The target is an archaeal NADPH-dependent FMN reductase-like domain-containing protein: MSWTLVIGYSGTGKTLEIISKVLEALKNRETPFIYRSPSQVSPSEFIEAKSLILITPTYLDYMPGELKSMFDRLYYDIYRKVDGKPTSIIVTCGEKESGYECLKSILHIAKMLKLKVIDTKVILEDDTPSFQG

The starting binder is a nanobody (VHH): EVQLVESGGGLVQAGGSLRLSCAASGSTSNILSMGWYRQAPGKQRVVVASITINGITAYSNSVKGRFTISRDNAKNTVYLQMNSLKPEDTAVYYCWLITLNARDYWGQGTQVTVSS

Here is the predicted structure of the unmutated complex.
């Protein structure tokens, strides 16, 4: 049995609240999971995961530098080894337009890796979202 | 706060077995999942096995069929039974857990050395 790999950037309390709700939902669905910050993720964990959930705030209309650094570090080790992997992306933001730009930056890399993006959410920091996992 | 204390590491010949233990103490009421990670010299720390508070287990491909994670329901203690050990299993093994507020905690590690 393989994990859902939850990669969460631990920038702010709002993003942390969303990470916490996702982990609780995975526990309630009895889905095995691991949680890693971007700096902690290894190539084997990324490759072996059954599915991925990326949770990040928006910084400067883009993904945070630590998330980009994760992809830079992992790319050539995971390239062509993660094709079709189910991936959900949750972005938090102060403005929806900025959040969509952050999401777009992540989707570009997901396309290069051929990840199967199955869900995306752009969440304003003052919203109360519901999560389906 | 949660404190994690590992025990059971050591030196063993290939093909042998070890059992690691990790005891969690402190504010343990909100644990979602516990597990074991390992870090070989010069490598990144990687997951070995996990068990949710509901008892659902998962294993890395490199240890499936050889390692078994289990949990003592009464004591917030997690065990890793490691059988058929290989030199590639040589690493520092870290206990890990995560709580409801997405806060994770790490033990200080226990050395496992498998000689050929």
């Amino acid at each position: 049995m393989s994990w859902t790999l939850v990669i969460g950037y631990s920038g702010t309390g709002k993003t942390l609240e969303i990470i916490s709700k996702v982990l609780e939902a995975l526990k309630n669905r009895e889905t095995p999971f691991i949680y890693r910050s971007p700096s902690q993720v290894s190539p084997s964990e990324f490759i072996e995961a059954k599915s991925l959930i990326l949770i990040t705030p928006t910084y400067l209309d883009y993904m945070p530098g630590e998330l980009k650094s994760m992809f830079d570090r992992l790319y050539y080790d995971i390239y062509r080894k993660v094709d079709g992997k189910p991936t959900s992306i949750i972005v938090t933001c102060g403005e929806k337009e900025s959040g969509y730009e952050c999401l777009k930056s992540i989707l570009h890399i997901a396309k290069m890796l051929k990840l199967k993006v199955i869900d995306t959410k752009v969440i304003l920091e003052d919203d109360t979202p519901s999560f389906q996992g | 706060e949660v404190q994690l204390v590992e025990s059971g590491g050591g030196l063993v010949q290939a093909g042998g077995s070890l059992r690691l233990s990790c005891a969690a103490s402190g504010s343990t009421s909100n644990i979602l999942s516990m597990g074991w990670y390992r870090q070989a010299p010069g490598k990144q720390r990687v997951v070995v096995a996990s068990i949710t508070i509901n008892g659902i287990t998962a294993y890395s491909n490199s240890v499936k069929g050889r390692f078994t994670i289990s949990r003592d329901n009464a004591k917030n203690t997690v065990y890793l039974q490691m059988n058929s050990l290989k030199p590639e299993d040589t690493a520092v093994y870290y206990c890990w857990l995560i709580t409801l507020n997405a806060r994770d905690y790490w033990g200080q590690g226990t050395q496992v050395t498998v000689s050929s």

The site centres on the target's F33–R36 strand and takes in the helix carrying S20, L23 and K27, the E30–P32 loop, W3, and the stretch from S39 to E48. The binder's CDRs cover the helix, the loop and much of the strand, while its framework meets target W3, R36 and that last stretch. Numbering is sequential along each chain and follows no antibody scheme. All structures and outcomes here are computed, and none has been measured.

## Candidate 1: S33A

Binder S33, in CDR1, rests against target F33. Alanine there is predicted to be strongly deleterious, so the starting sequence remains the working design. The model cannot place this variant reliably. Only a hydroxyl is removed, which suggests that a polar group matters beside the target strand.

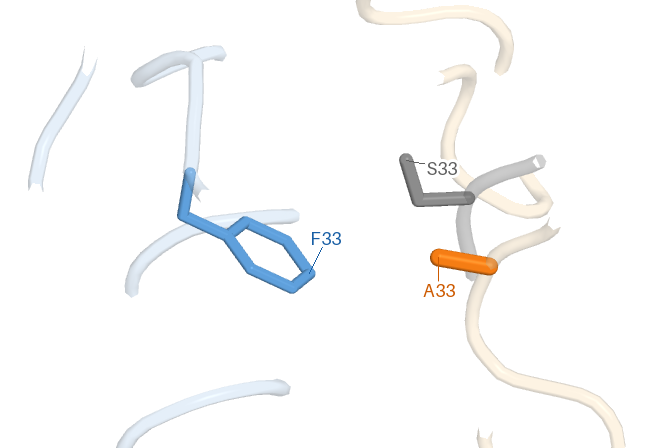
S33A beside target F33, with the old side chain gray, the new one orange and target residues blue. These views use one predicted model apiece and draw its polar contacts as dashes; the text counts only contacts that most of the models share.

## Candidate 2: I98M and A102T

Both edits fall in CDR3, where I98 lies against target L23, F33 and Y35, and A102 grazes the helix and Y35. Computed binding drops sharply, and the pair is discarded. No dependable complex emerges. A longer methionine or a branched threonine could crowd this surface, but their effects cannot be separated.

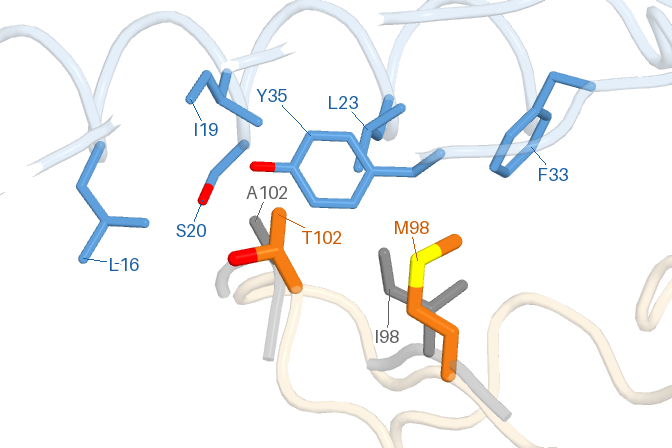
I98M and A102T with target L16, I19, S20, L23, F33 and Y35.

## Candidate 3: I56L

In CDR2, I56 touches E30 and P32 of the target loop. The leucine variant outperforms in silico and becomes the working design. L56 keeps the E30 contact, while binder T52 now meets target P32 and binder A58 reaches target S2. Moving the side-chain branch away from the backbone may let CDR2 settle more comfortably.

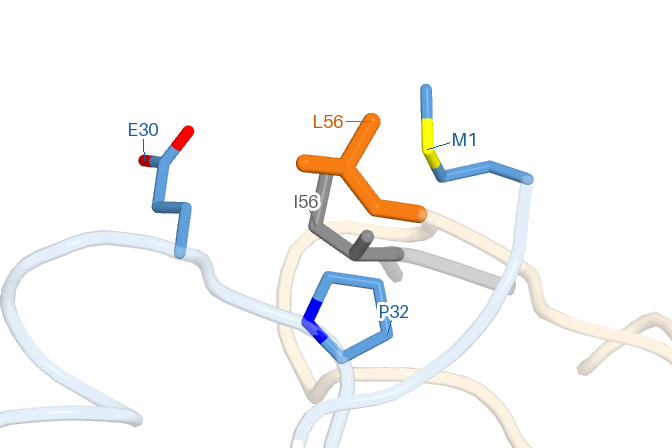
I56L with target M1, E30 and P32.

## Candidate 4: S33N and I98V

Binder S33 and I98 both lean on target F33, with I98 also reaching L23 and Y35. Together the edits are predicted to be beneficial, and both are carried forward. N33 keeps its contact and adds a hydrogen bond to the backbone of target F33. V98 gives up L23 but holds both aromatics, and binder W96 joins it on Y35. The amide's longer reach and the room left by valine could each contribute.

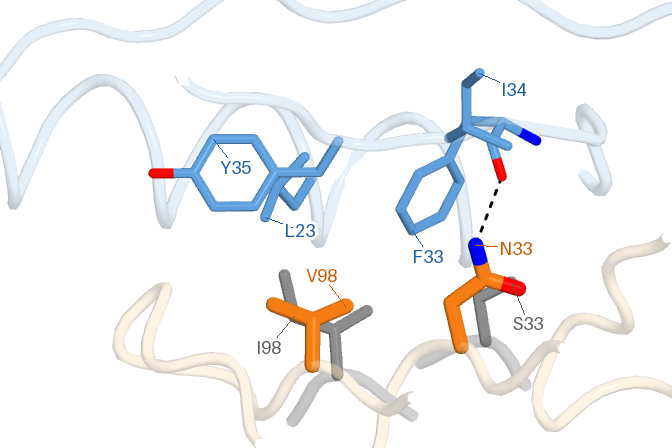
S33N and I98V with target L23, F33, I34 and Y35.

## Candidate 5: N54H, Y59D and N101Y

In CDR2, N54 skims target K27 and E30, and Y59 shares a main-chain hydrogen bond with target M1. N101, in CDR3, brushes target L16 and S20. Computed binding hardly moves, and the working design stands. H54 settles against E30, D59 keeps the bond to M1, and the Y101 backbone bonds to S20, which binder A102 no longer presses against. These small gains and losses may cancel.

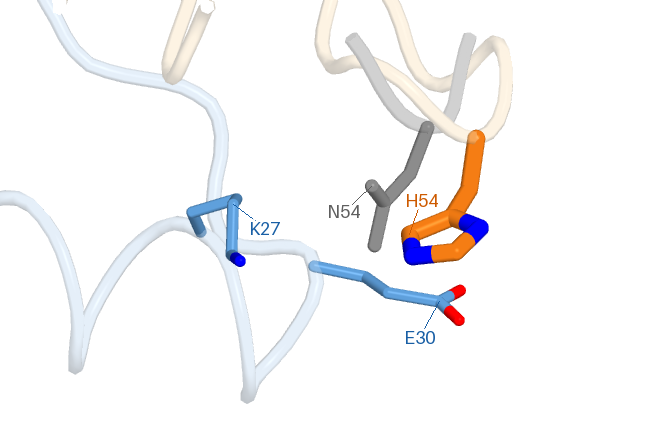
N54H with target K27 and E30.

## Candidate 6: L56S and D104Q

In the working design, L56 touches target E30 and P32, while D104 in CDR3 has no lasting partner on the target. The pair is predicted to be neutral and is not kept. S56 and binder S50 form hydrogen bonds to the target backbone at E30 and F33 respectively. Q104 arrives on target Y35 as binder W96 leaves it, an exchange that might offset those bonds.

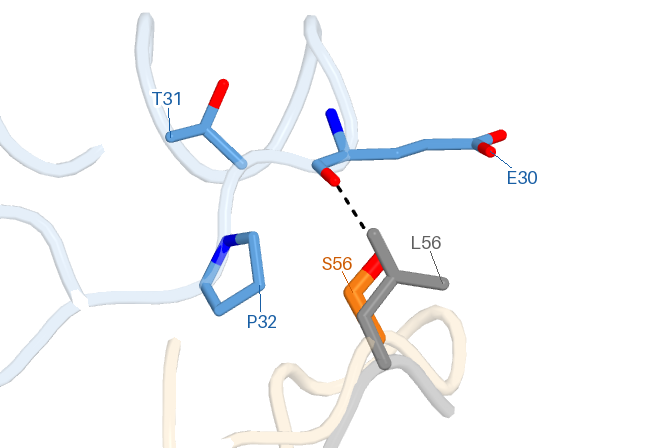
L56S with target E30, T31 and P32.

## Candidate 7: T52I and D104V

T52, in CDR2, makes glancing contact with target T31 and P32, and binder D104 makes no consistent contact. By the model, this candidate is far less likely to bind, and it is dropped. Without a trustworthy pose, contacts cannot explain why. Both edits replace polar groups with branched hydrocarbon, which might disturb either CDR.

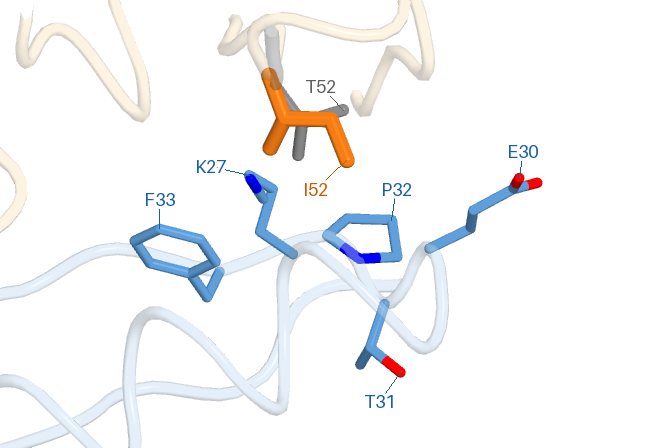
T52I with target K27, E30, T31, P32 and F33.

## Candidate 8: L56Q and N101F

Binder L56 sits on target E30 and P32, and binder N101 lies at the fringe of target L16 and S20. This pair underperforms in silico and is left behind. Q56 and F101 make much the same contacts as before, but binder W96 loses target Y35 and binder A102 loses target S20. The cost may therefore lie in how CDR3 sits, though either edit could be responsible.

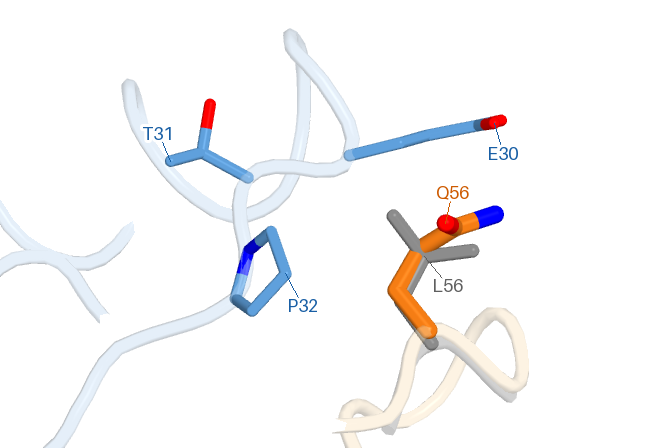
L56Q with target E30, T31 and P32.

## Candidate 9: L100S

L100, in CDR3, lies against target E24 and hydrogen-bonds through its backbone to target S20. Serine leaves computed binding about level, so the working design is unchanged. S100 only grazes those two residues, and binder W96 slips off target Y35. The leucine seems dispensable, perhaps because a charged glutamate offers it little hydrophobic surface.

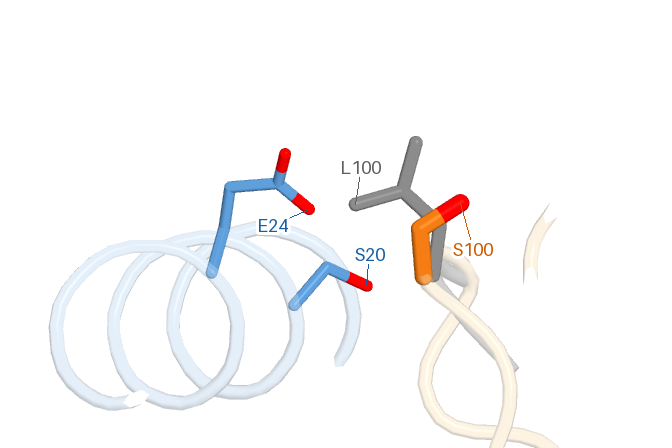
L100S with target S20 and E24.

## Candidate 10: S50Y

S50, in CDR2, lightly touches target F33 and I34. With tyrosine, computed binding falls steeply, and the edit is rejected. The model finds no convincing way to dock the variant. Most likely the space between this position and the target strand cannot hold an aromatic ring.

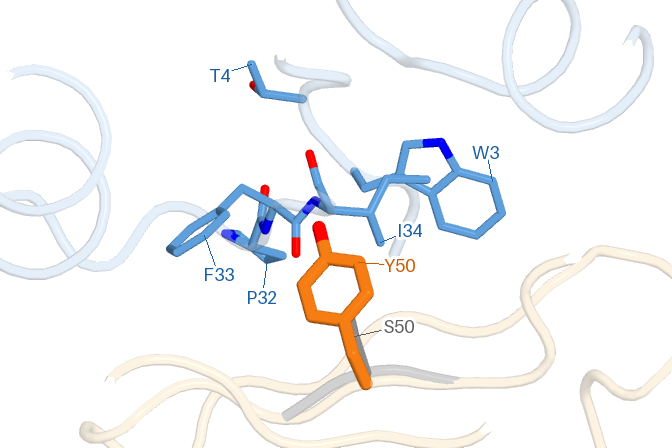
S50Y laid onto the earlier design's pose, with target W3, T4, P32, F33 and I34.

## Candidate 11: N33E, I53D and N101Q

Binder N33 bonds to the backbone of target F33, I53 in CDR2 leans on target K27, and binder N101 skims target L16 and S20. The trio is predicted to be highly deleterious and is not adopted. The pose shifts, with E33 bonding to the backbone of target Y35 and forming a salt bridge to R36, and D53 pairing with K27. Binder L32 loses target L23, and binder Q44 loses its bonds to target Q40 and V41. The new charge pairs apparently fail to repay what the shift gives up.

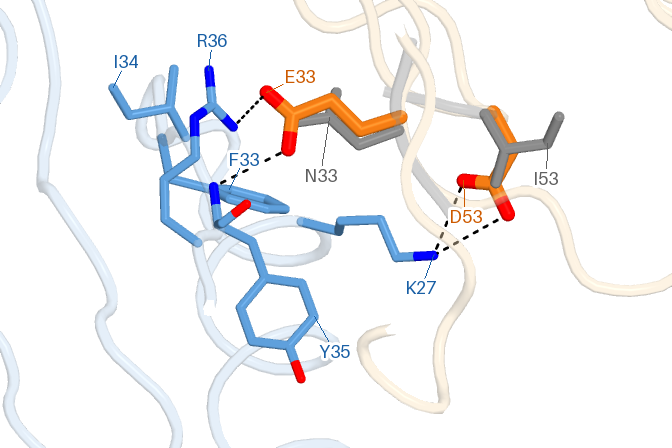
N33E and I53D, with the old binder laid onto the new pose, beside target K27 and F33 through R36.

## Candidate 12: L56S, L100S and N101S

Binder L56 touches target E30 and P32. In CDR3, L100 engages target S20 and E24, and N101 brushes L16 and S20. Computed binding goes up, and all three serines enter the working design. S56 bonds to the E30 backbone, S100 keeps the main-chain bond to S20, and S101 stays peripheral. Binder S50 gains a bond to the backbone of target F33, and binder S60 meets target W3. L56S was neutral alongside D104Q, as was L100S alone, so the gain may come from N101S or from the combination.

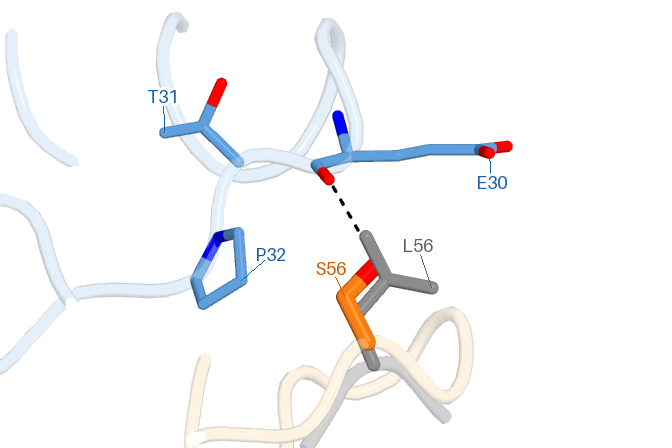
L56S beside target E30, T31 and P32.

## Candidate 13: L32M, S56Y and S100N

L32, in CDR1, rests on target L23 and K27. Binder S56 bonds to the target's E30 backbone, and the backbone of binder S100 bonds to target S20. The candidate underperforms badly in silico and is set aside. M32 adds target E24, Y56 bonds to E30 though no longer to its backbone, and N100 keeps the S20 bond. Binder T52, N54 and W96 lose their contacts with target F33, K27 and Y35 respectively, so the added bulk may be lifting neighbours away.

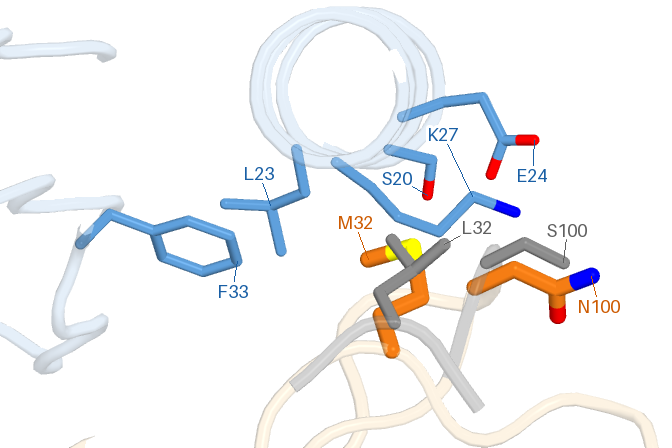
L32M and S100N with target S20, L23, E24, K27 and F33.

## Candidate 14: S56L and A102D

Binder S56 holds the backbone of target E30 and touches P32, while binder A102 nestles against target I19 and S20. The model makes binding much less likely, and neither edit is kept. No reliable pose results. Leucine at 56 was accommodated earlier, so a charge next to hydrophobic I19 is the likelier culprit, although A102D is not tested alone.

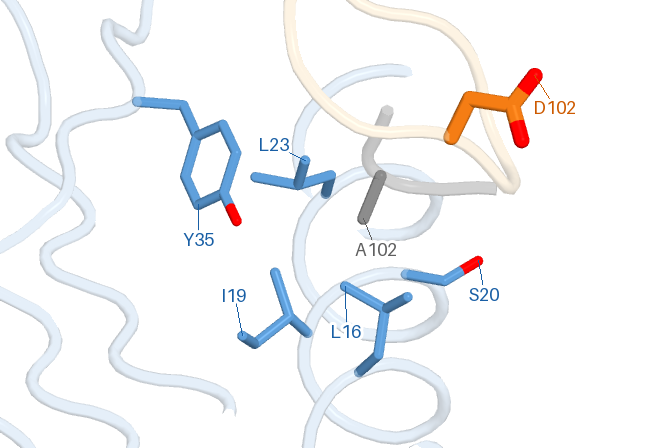
A102D laid onto the earlier design's pose, with target L16, I19, S20, L23 and Y35.

## Candidate 15: A102L

Binder A102 sets its methyl group against target I19 and S20. Leucine is predicted to be severely deleterious, so alanine stays. L102 itself reaches target L16, I19, L23 and Y35, but binder S50 loses its bond to target F33 and binder W96 loses Y35. The larger side chain probably acts as a wedge, gaining local contact at the expense of the fit along the strand.

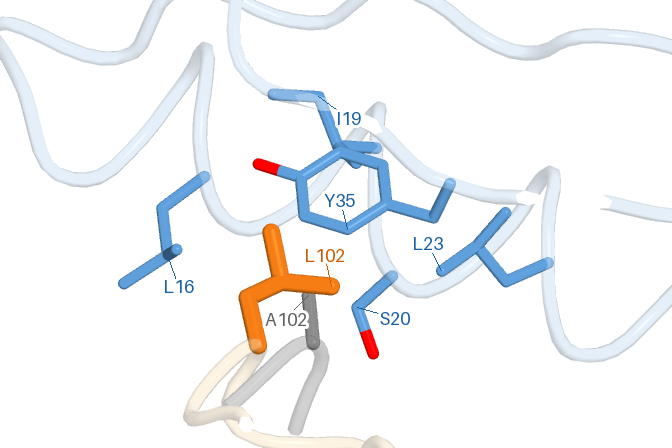
A102L with target L16, I19, S20, L23 and Y35.

## Candidate 16: N33A and A58L

Binder N33 hydrogen-bonds to the backbone of target F33, and A58 in CDR2 sits against target S2 and W3. Computed binding goes down by a wide margin, and the working design is retained. The complex cannot be modelled with confidence. Alanine cannot make the side-chain bond and leucine may collide with W3, so either could account for the loss.

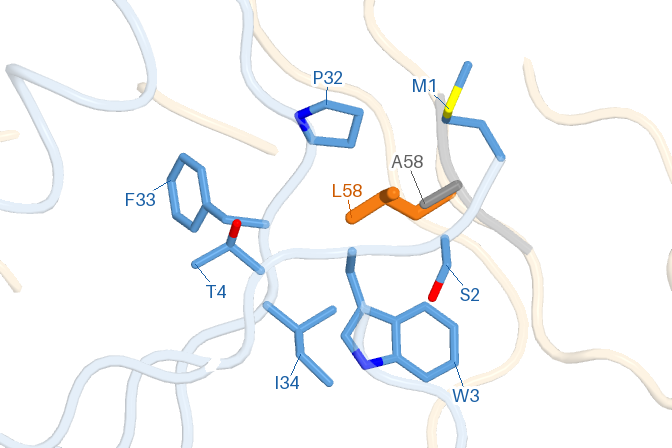
A58L laid onto the earlier design's pose, with target M1 through T4 and P32 through I34.

## The final design and what the target favors

The best design is candidate 12, which carries S33N, I56S, I98V, L100S and N101S and far outperforms the start in silico: EVQLVESGGGLVQAGGSLRLSCAASGSTSNILNMGWYRQAPGKQRVVVASITINGSTAYSNSVKGRFTISRDNAKNTVYLQMNSLKPEDTAVYYCWLVTSSARDYWGQGTQVTVSS

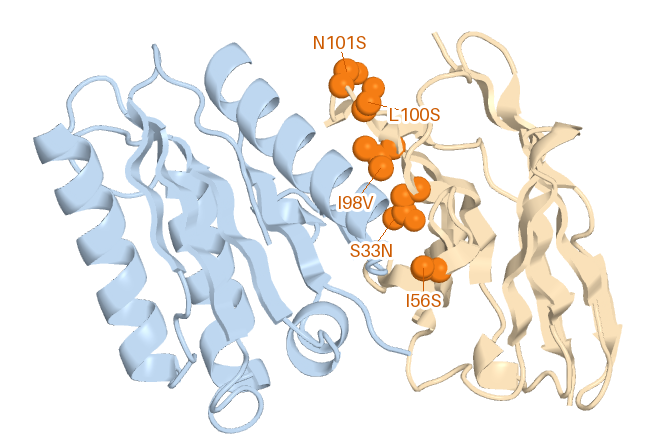
The final complex, with the target pale blue, the binder pale orange and the side chains that differ from the start as orange spheres.

The predictions favor a binder that fits closely along the target strand and offers short polar side chains to exposed backbone. Binder N33 and S50 bond to target F33, and binder S56 to target E30. Hydrophobic contact surrounds these bonds, with binder V98 on target F33 and Y35, binder W96 on Y35, and binder L32 on target L23 and K27. Framework residues Y37, Q44, V47, S60 and N61 extend the interface over target W3, R36, Q40–S42, E45 and E48, although no edit tests them.

The model also favors small residues where the surfaces meet tightly, most clearly serine at binder position 50 and alanine at 102, where single bulky replacements are very costly. The same may hold at 52 and 58, which change only in combination. Binder positions 54, 59, 100 and 101 appear more forgiving. On these predictions, the things to avoid are alanine at binder position 33, bulk at 50 or 102, and new salt bridges or hydrophobic contacts that come at the price of the existing fit.